# Side-chain swaps in a minibinder against a DUF2634 domain-containing protein

The binder covers a largely helical surface on a DUF2634 domain-containing protein from Bacillota. A central target helix mixes aliphatic and polar side chains, flanked by a loop bearing aromatic rings and by helical segments nearer the N terminus.

Target sequence: MIDYKIESGDLVRKGLRDLQMVEGIGSKKQSMLIRLIVERGSFIYDEGLGSRLKLLYREKPSRVPAMADVYVREALEPEEDILIERVEVQWLDKKKILILVYFTWSEIQDRLEVII

Starting binder sequence: MSEEEKKRIIHKLTLAASLFDYVGYKGLAYIAMEMRQKLANGEDFTEEEMERYFRLMRIYRRKARKLSQ

Backbone model:
Amino acid sequence: MIDYKIESGDLVRKGLRDLQMVEGIGSKKQSMLIRLIVERGSFIYDEGLGSRLKLLYREKPSRVPAMADVYVREALEPEEDILIERVEVQWLDKKKILILVYFTWSEIQDRLEVII
Amino acid sequence: MSEEEKKRIIHKLTLAASLFDYVGYKGLAYIAMEMRQKLANGEDFTEEEMERYFRLMRIYRRKARKLSQ
């Protein structure tokens, strides 16, 4: 077990400006979350922002894992500093889809969970 | 303001505006995009505008955290 819990690595404490320039893993996950929950086309100021993940509800069950991978990678393309390792799909009560995105950012491996 | 700093703030304001629009905070979405456009036009924020940016980011982070719970 790591002796200390340090999210996003150490912050540079040399000044307030330096803190503003450091992006942590939590901030990255928030950016990813927004791109997955906003429906692609719905934001009038940037219609390319968002995901097509809601189409999974109309997809043949056997194709859902493949299409989830496609739609997640499409939505997260503007996040150029992450590597998507894999995308998993779970049905949470026959009506809701849980998306699990396993990714690497700055050599940190983590997982983002999103209910569509 | 450096060009790298402007790019990061533009990116954050765009995401914040999209979240604000998503949750129905239309006024905040508009303000965030207006501030983004000022930086995209090559202008710098005043001290007062930087304070406003940080206030918008507090709202954004709080709301994004609630959506992830």
């Amino acid at each position: 077990m790591i002796d200390y819990k340090i999210e996003s690595g150490d912050l540079v404490r040399k000044g307030l400006r330096d803190l503003q320039m450091v992006e942590g893993i939590g901030s990255k996950k928030q950016s990813m979350l927004i791109r997955l929950i906003v429906e692609r086309g719905s934001f009038i100021y940037d219609e390319g922002l968002g995901s097509r993940l809601k189409l999974l509800y109309r997809e043949k069950p056997s194709r859902v894992p493949a299409m989830a991978d496609v739609y997640v990678r499409e939505a997260l393309e503007p996040e150029e500093d992450i590597l998507i390792e894999r995308v998993e799909v779970q049905w949470l009560d026959k009506k809701k889809i849980l998306i699990l995105v396993y990714f690497t950012w700055s050599e940190i491996q983590d997982r983002l969970e999103v209910i569509i | 303001m450096s060009e790298e700093e402007k790019k990061r703030i533009i990116h954050k304001l765009t995401l914040a505006a999209s979240l604000f629009d998503y949750v129905g905070y239309k006024g905040l979405a508009y303000i965030a995009m207006e501030m983004r456009q000022k930086l995209a036009n090559g202008e710098d924020f005043t001290e007062e505008e930087m304070e406003r940016y940080f206030r918008l980011m507090r709202i954004y982070r709080r709301k994004a955290r609630k959506l992830s719970q």

The binder has 69 residues in three helices. Helix 1 lies across target I34, R35 and V38 and the loop residues F43 and L49. Helix 2 meets target F43 and Y45, and helix 3 meets target Q30 and I34. All structures and binding outcomes here are computed predictions, not measurements.

Each candidate makes one swap in the template, meaning the best design up to that point. Swapped positions always belong to the binder.

## 1. R to H at position 58

R58, on helix 3, makes no lasting contact with the target. The swap to histidine improves predicted affinity, and this candidate becomes the template.

H58 only grazes target Y4, but the binder shifts, bringing its I9, E51 and F54 against target L19, V12 and G15, respectively. The benefit may come from this reseating more than from any contact of the histidine itself.

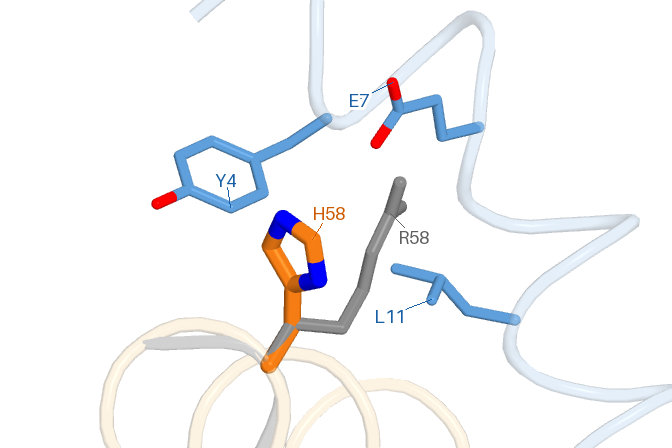
R to H at position 58 near target Y4, E7 and L11, with the old binder laid onto the new pose (old side chain gray, new orange, target residues blue). In every panel, a dashed line is a polar contact in that particular model; the discussion ignores those that don't recur across predictions.

## 2. E to Q at position 51

E51, on helix 3, rests against target V12. Against the template, glutamine is predicted to leave binding about unchanged, and E51 stays.

Q51 touches V12 only lightly, while binder H11 gains a hydrogen bond to target E79. The negative charge at position 51 seems dispensable, as is reasonable beside a nonpolar valine.

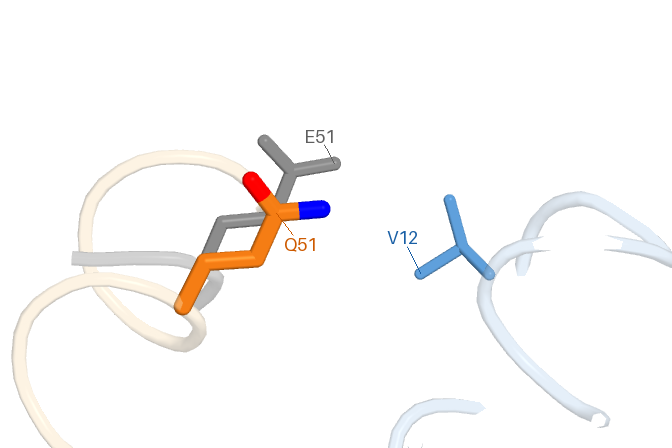
E to Q at position 51, beside target V12.

## 3. S to A at position 68

S68, at the end of helix 3, brushes target L33. Alanine likely makes the binder neither tighter nor looser in the model, and it is not carried forward.

A68 brushes L33 in the same way. The packing gained in candidate 1 disappears, but binder R8 hydrogen bonds to the backbone of target M21 and binder F54 meets target Q20. These changes may offset one another.

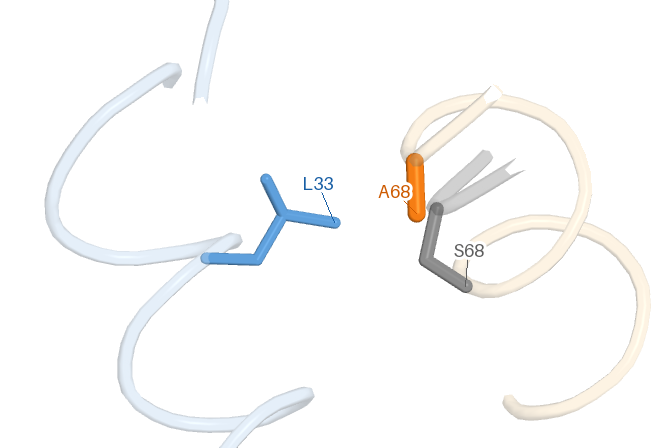
S to A at position 68, beside target L33.

## 4. S to I at position 18

S18, on helix 1, sits against target F43 and L49. With isoleucine, computed affinity shows a large decline from the template, which keeps serine.

I18 reaches target I34 and V38 as well as F43 and L49. Binder Y30 and L67 gain contacts with target Y45 and I37, respectively, but binder L15 loses target I34. The branched side chain probably overfills a tight space and disturbs neighboring packing, a cost the added contacts do not repay.

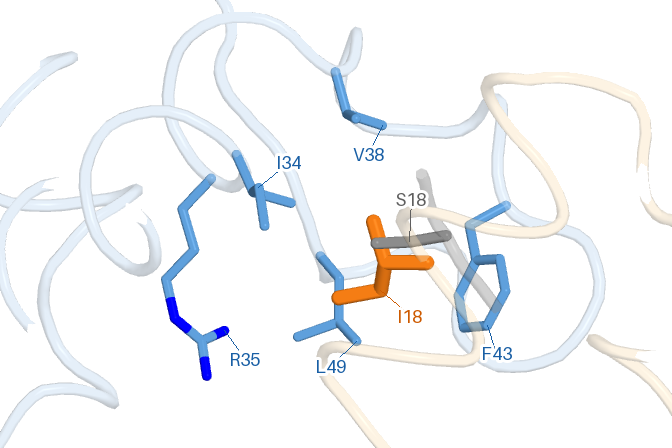
S to I at position 18, among target I34, V38, F43 and L49.

## 5. L to F at position 15

L15, on helix 1, lies against S31, I34 and R35 of the central target helix. The swap to phenylalanine weakens predicted affinity and is set aside.

F15 keeps those partners and adds target L49, so no lost contact explains the result. A broad, rigid ring may fit between these helical turns less well than leucine does.

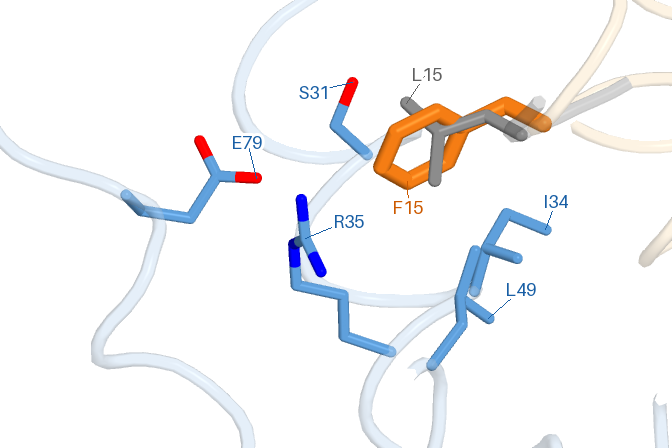
L to F at position 15, with target S31, I34, R35 and L49.

## 6. Y to K at position 30

Y30, on helix 2, makes glancing contact with target Y45. Against the template, lysine is predicted to give a better binder, and K30 is carried forward.

K30 also only skims Y45, while binder H11 gains a hydrogen bond to target E79. That bond appears in candidate 2 without benefit, so the contacts do not readily explain the gain. A flexible, charged side chain may simply suit this edge of the interface.

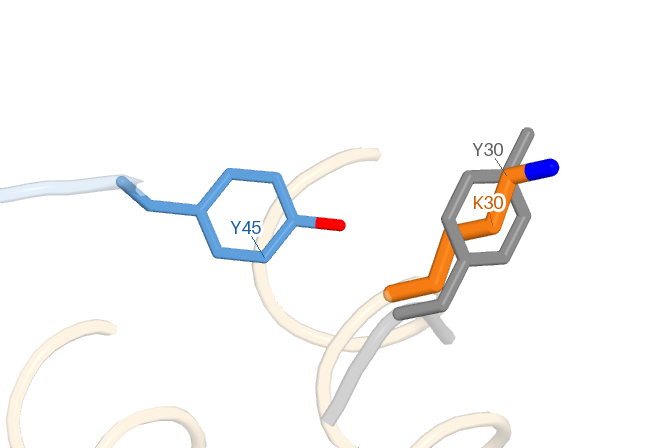
Y to K at position 30, beside target Y45.

## 7. D to P at position 21

D21, on helix 1, leans on target F43. Proline is expected to make the binder far looser than the template, and D21 stays.

The candidate has no reliably placed complex from which to read contacts. Proline lacks the backbone NH used in helical hydrogen bonding, so it probably distorts the stretch of helix 1 that faces F43.

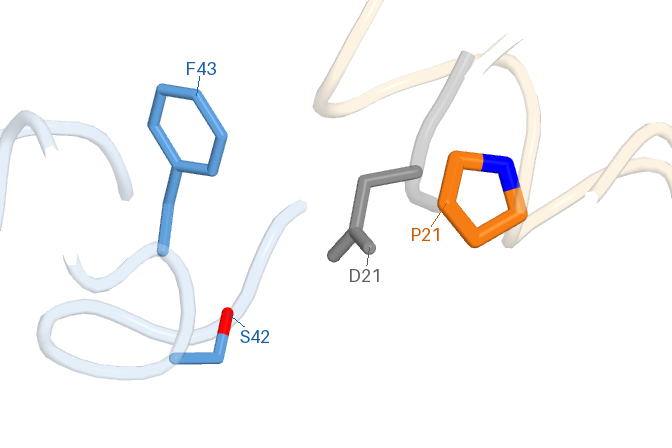
D to P at position 21, with target S42 and F43.

## 8. A to N at position 64

A64, on helix 3, contacts target Q30. With asparagine, computed affinity shows no real departure from the template, which is retained.

N64 still lies against Q30 and adds a hydrogen bond to its backbone. A polar group gives up bonds to water on entering an interface, which may cancel the value of the new bond.

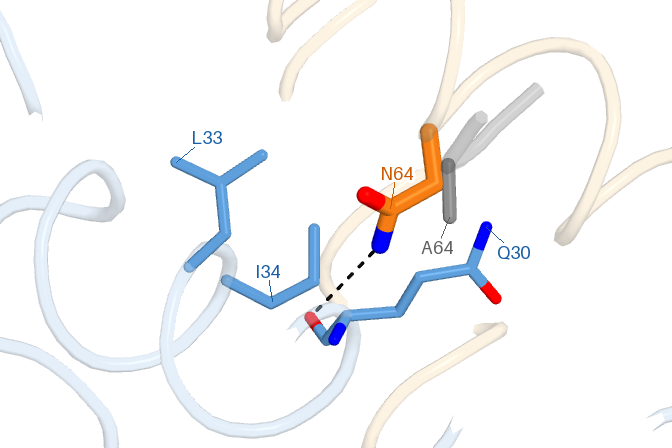
A to N at position 64, with target Q30, L33 and I34.

## 9. L to A at position 15

Binder L15 spans target S31, I34 and R35. Shortening it to alanine greatly weakens predicted affinity, so leucine remains.

A15 keeps only a faint contact with I34, and the missing carbons likely leave a gap in the middle of the interface. Together with the phenylalanine result, this suggests a site matched to leucine's size and shape, where too little bulk costs more than extra bulk.

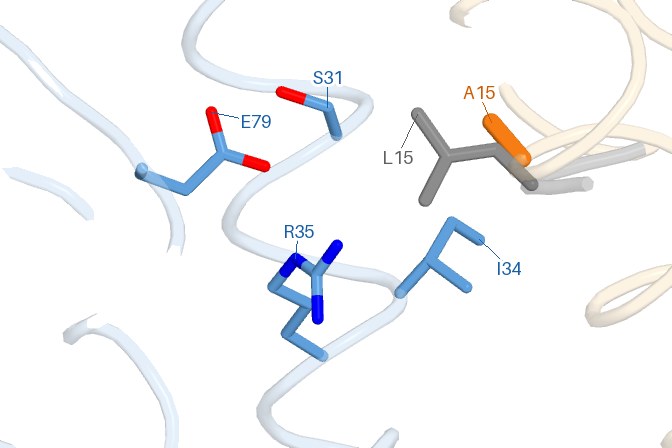
L to A at position 15, with target S31, I34, R35 and E79.

## 10. A to R at position 64

Binder A64 offers only a methyl group to target Q30. Against the template, arginine is predicted to give a far poorer binder, and it is dropped.

R64 hydrogen bonds to target S27 and Q30 and lies along Q30 and I34. Binder L67 and S68 also gain contacts, with target I37 and Q30. However, binder K12 loses its bond to S27, and binder L15 loses I34. The long, charged side chain appears to compete with helix 1 for the same target residues.

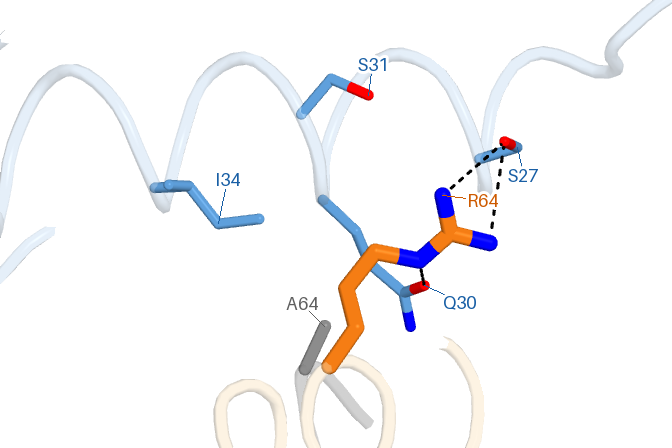
A to R at position 64, with target S27, Q30, S31 and I34.

## 11. M to S at position 33

M33, on helix 2, nestles against the rings of target F43 and Y45. Serine is expected to make the binder much looser, and the template keeps methionine.

S33 has no persistent target contact, and the binder adopts a different pose. Methionine's flexible, sulfur-containing chain suits aromatic surfaces, and a short polar replacement probably removes an anchor on this loop.

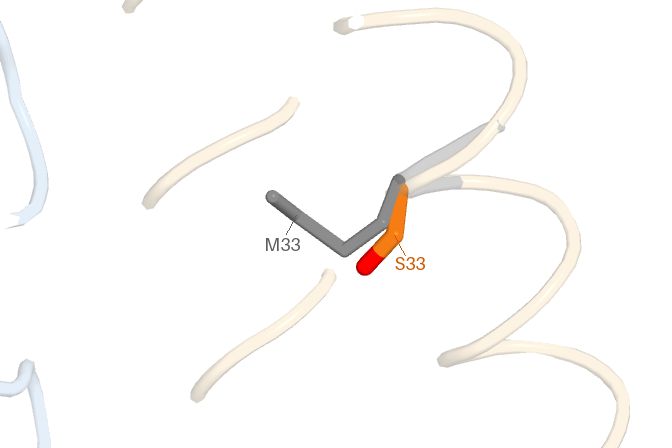
M to S at position 33, with the old binder laid onto the new pose and no target residues drawn.

## 12. R to L at position 61

R61, on helix 3, lightly touches target D18 and Q30. With leucine, computed affinity declines steeply from the template, and R61 is retained.

L61 settles against target L19 instead. Arginine may supply a useful attraction to acidic D18 and a polar partner for Q30, although such light contacts do not fully explain so large a loss.

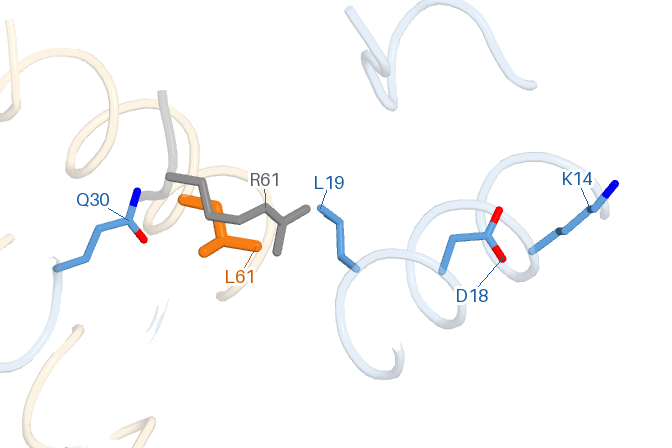
R to L at position 61, with target K14, D18, L19 and Q30.

## 13. T to S at position 14

T14, on helix 1, skims target F43, D46 and L49. The swap to serine weakens predicted affinity and is not kept.

S14 still grazes F43 and L49 but no longer reaches D46. Serine preserves the hydroxyl and lacks only a methyl group, so that methyl may help fill the space beside the loop or orient the side chain.

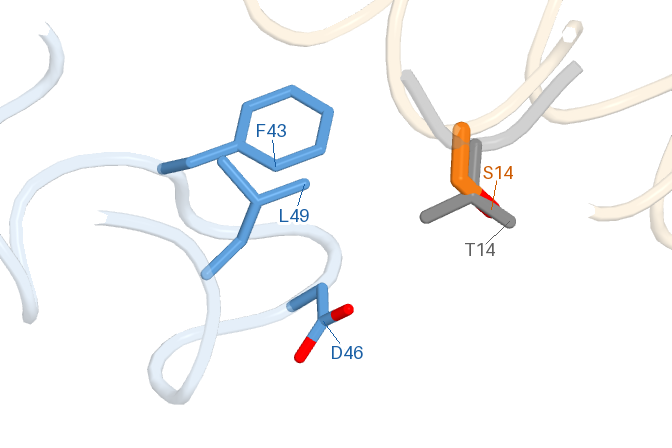
T to S at position 14, with target F43, D46 and L49.

## 14. S to A at position 18

Binder S18 holds a small polar side chain against target F43 and L49. Against the template, alanine is predicted to give a better binder, and this candidate becomes the template.

A18 contacts the same residues. It probably spares the cost of burying a hydroxyl among nonpolar groups while avoiding the crowding inferred for isoleucine. Alanine's preference for helices may also help.

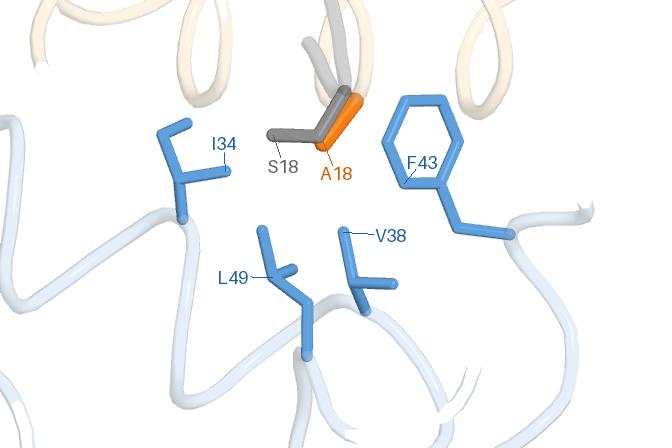
S to A at position 18, among target I34, V38, F43 and L49.

## 15. A to I at position 64

Binder A64 again rests on target Q30. Isoleucine likely makes the modelled binder neither tighter nor looser, and alanine stays.

I64 contacts target Q30 and I34. Binder K7 gains a salt bridge with target E80, while binder K12 loses one with target E23 and binder F54 parts from target L16. Gains and losses may balance. Position 64 seems to accept medium-sized neutral side chains, unlike arginine, without profiting from them.

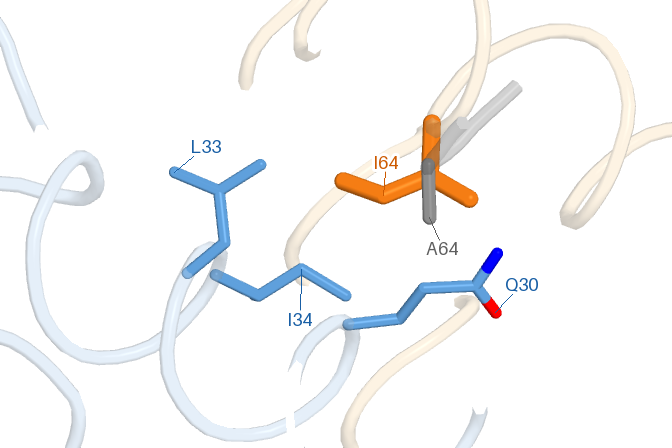
A to I at position 64, with target Q30, L33 and I34.

## 16. R to F at position 8

R8, early in helix 1, just reaches target L19. With phenylalanine, computed affinity shows little departure from the template, which keeps R8.

F8 lies against target M21. An aromatic ring and methionine are compatible partners, but this contact may be too peripheral to add much.

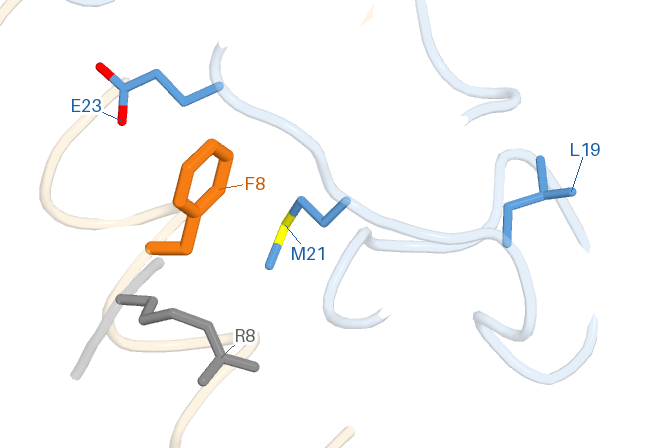
R to F at position 8, with target L19, M21 and E23.

## 17. K to N at position 12

K12, on helix 1, forms a salt bridge with target E23 and a hydrogen bond to target S27. Asparagine leaves predicted affinity about as it is, and the template is unchanged.

N12 replaces those interactions with a hydrogen bond to E23, and binder F54 loses contact with target V12. A neutral polar partner for E23 appears sufficient, perhaps because water screens the salt bridge.

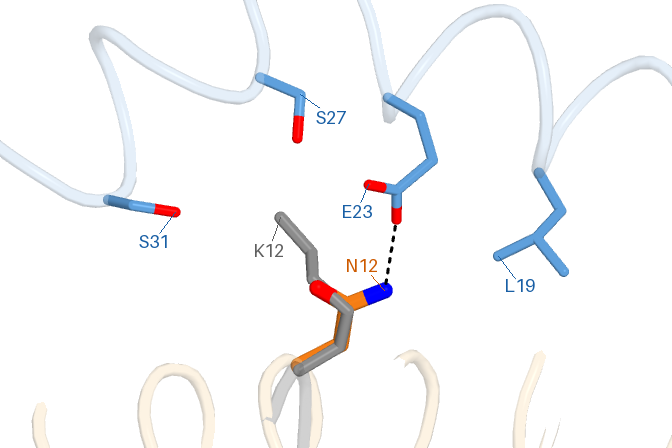
K to N at position 12, with target L19, E23, S27 and S31.

## 18. A to E at position 18

Binder A18 tucks against target F43 and L49. Against the template, glutamate is predicted to give a far poorer binder, and alanine is retained.

No dependable bound arrangement emerges. Glutamate would bring both bulk and charge into an apparently small, nonpolar space, a reading consistent with alanine ranking above serine and both far above isoleucine.

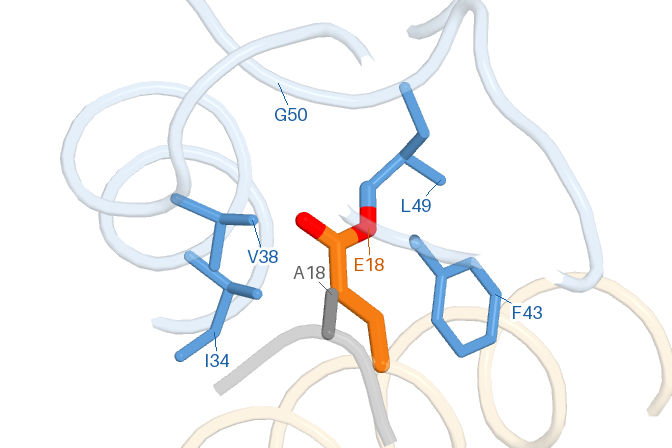
A to E at position 18, among target I34, V38, F43, L49 and G50.

## The final design and what the target favors

Candidate 14 is the best design overall. It carries R to H at position 58, Y to K at position 30 and S to A at position 18, and is predicted to bind far better than the start, with a confidently modelled interface.

Final binder sequence: MSEEEKKRIIHKLTLAAALFDYVGYKGLAKIAMEMRQKLANGEDFTEEEMERYFRLMHIYRRKARKLSQ

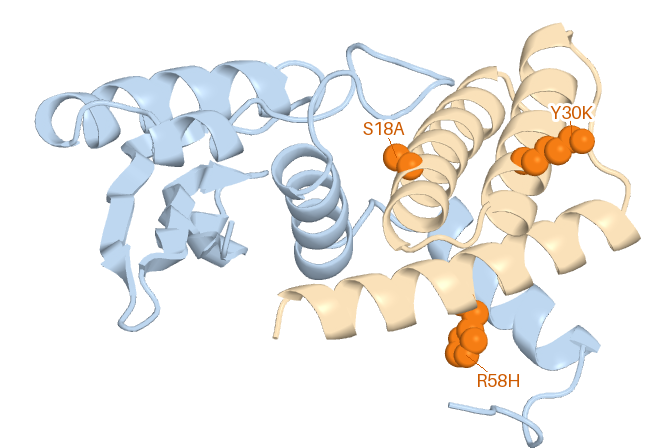
The final complex, with the target pale blue, the binder pale orange and the side chains that differ from the start as orange spheres.

The predictions favor closely fitted nonpolar packing on the target's central helix and aromatic loop. On the binder, this means leucine at position 15 against target S31, I34 and R35, alanine at 18 against F43 and L49, and methionine at 33 against F43 and Y45. Binder A17, L19, Y22 and Y60 extend this patch, and binder F54 covers target V12, G15, L16 and L19, although none of these positions is varied here.

Lightly contacting binder positions also matter. The predictions prefer threonine to serine at 14, lysine to tyrosine at 30, histidine to arginine at 58 and, strongly, arginine to leucine at 61. Positions 8, 12, 51 and 68 tolerate the swaps tried, and 64 accepts small or medium neutral residues.

The predictions disfavor bulk or charge at 18, alanine or phenylalanine at 15, proline at 21, a short polar residue at 33 and arginine at 64. Added contacts alone are a poor guide to predicted affinity, particularly when they come at the expense of binder L15's packing against target I34.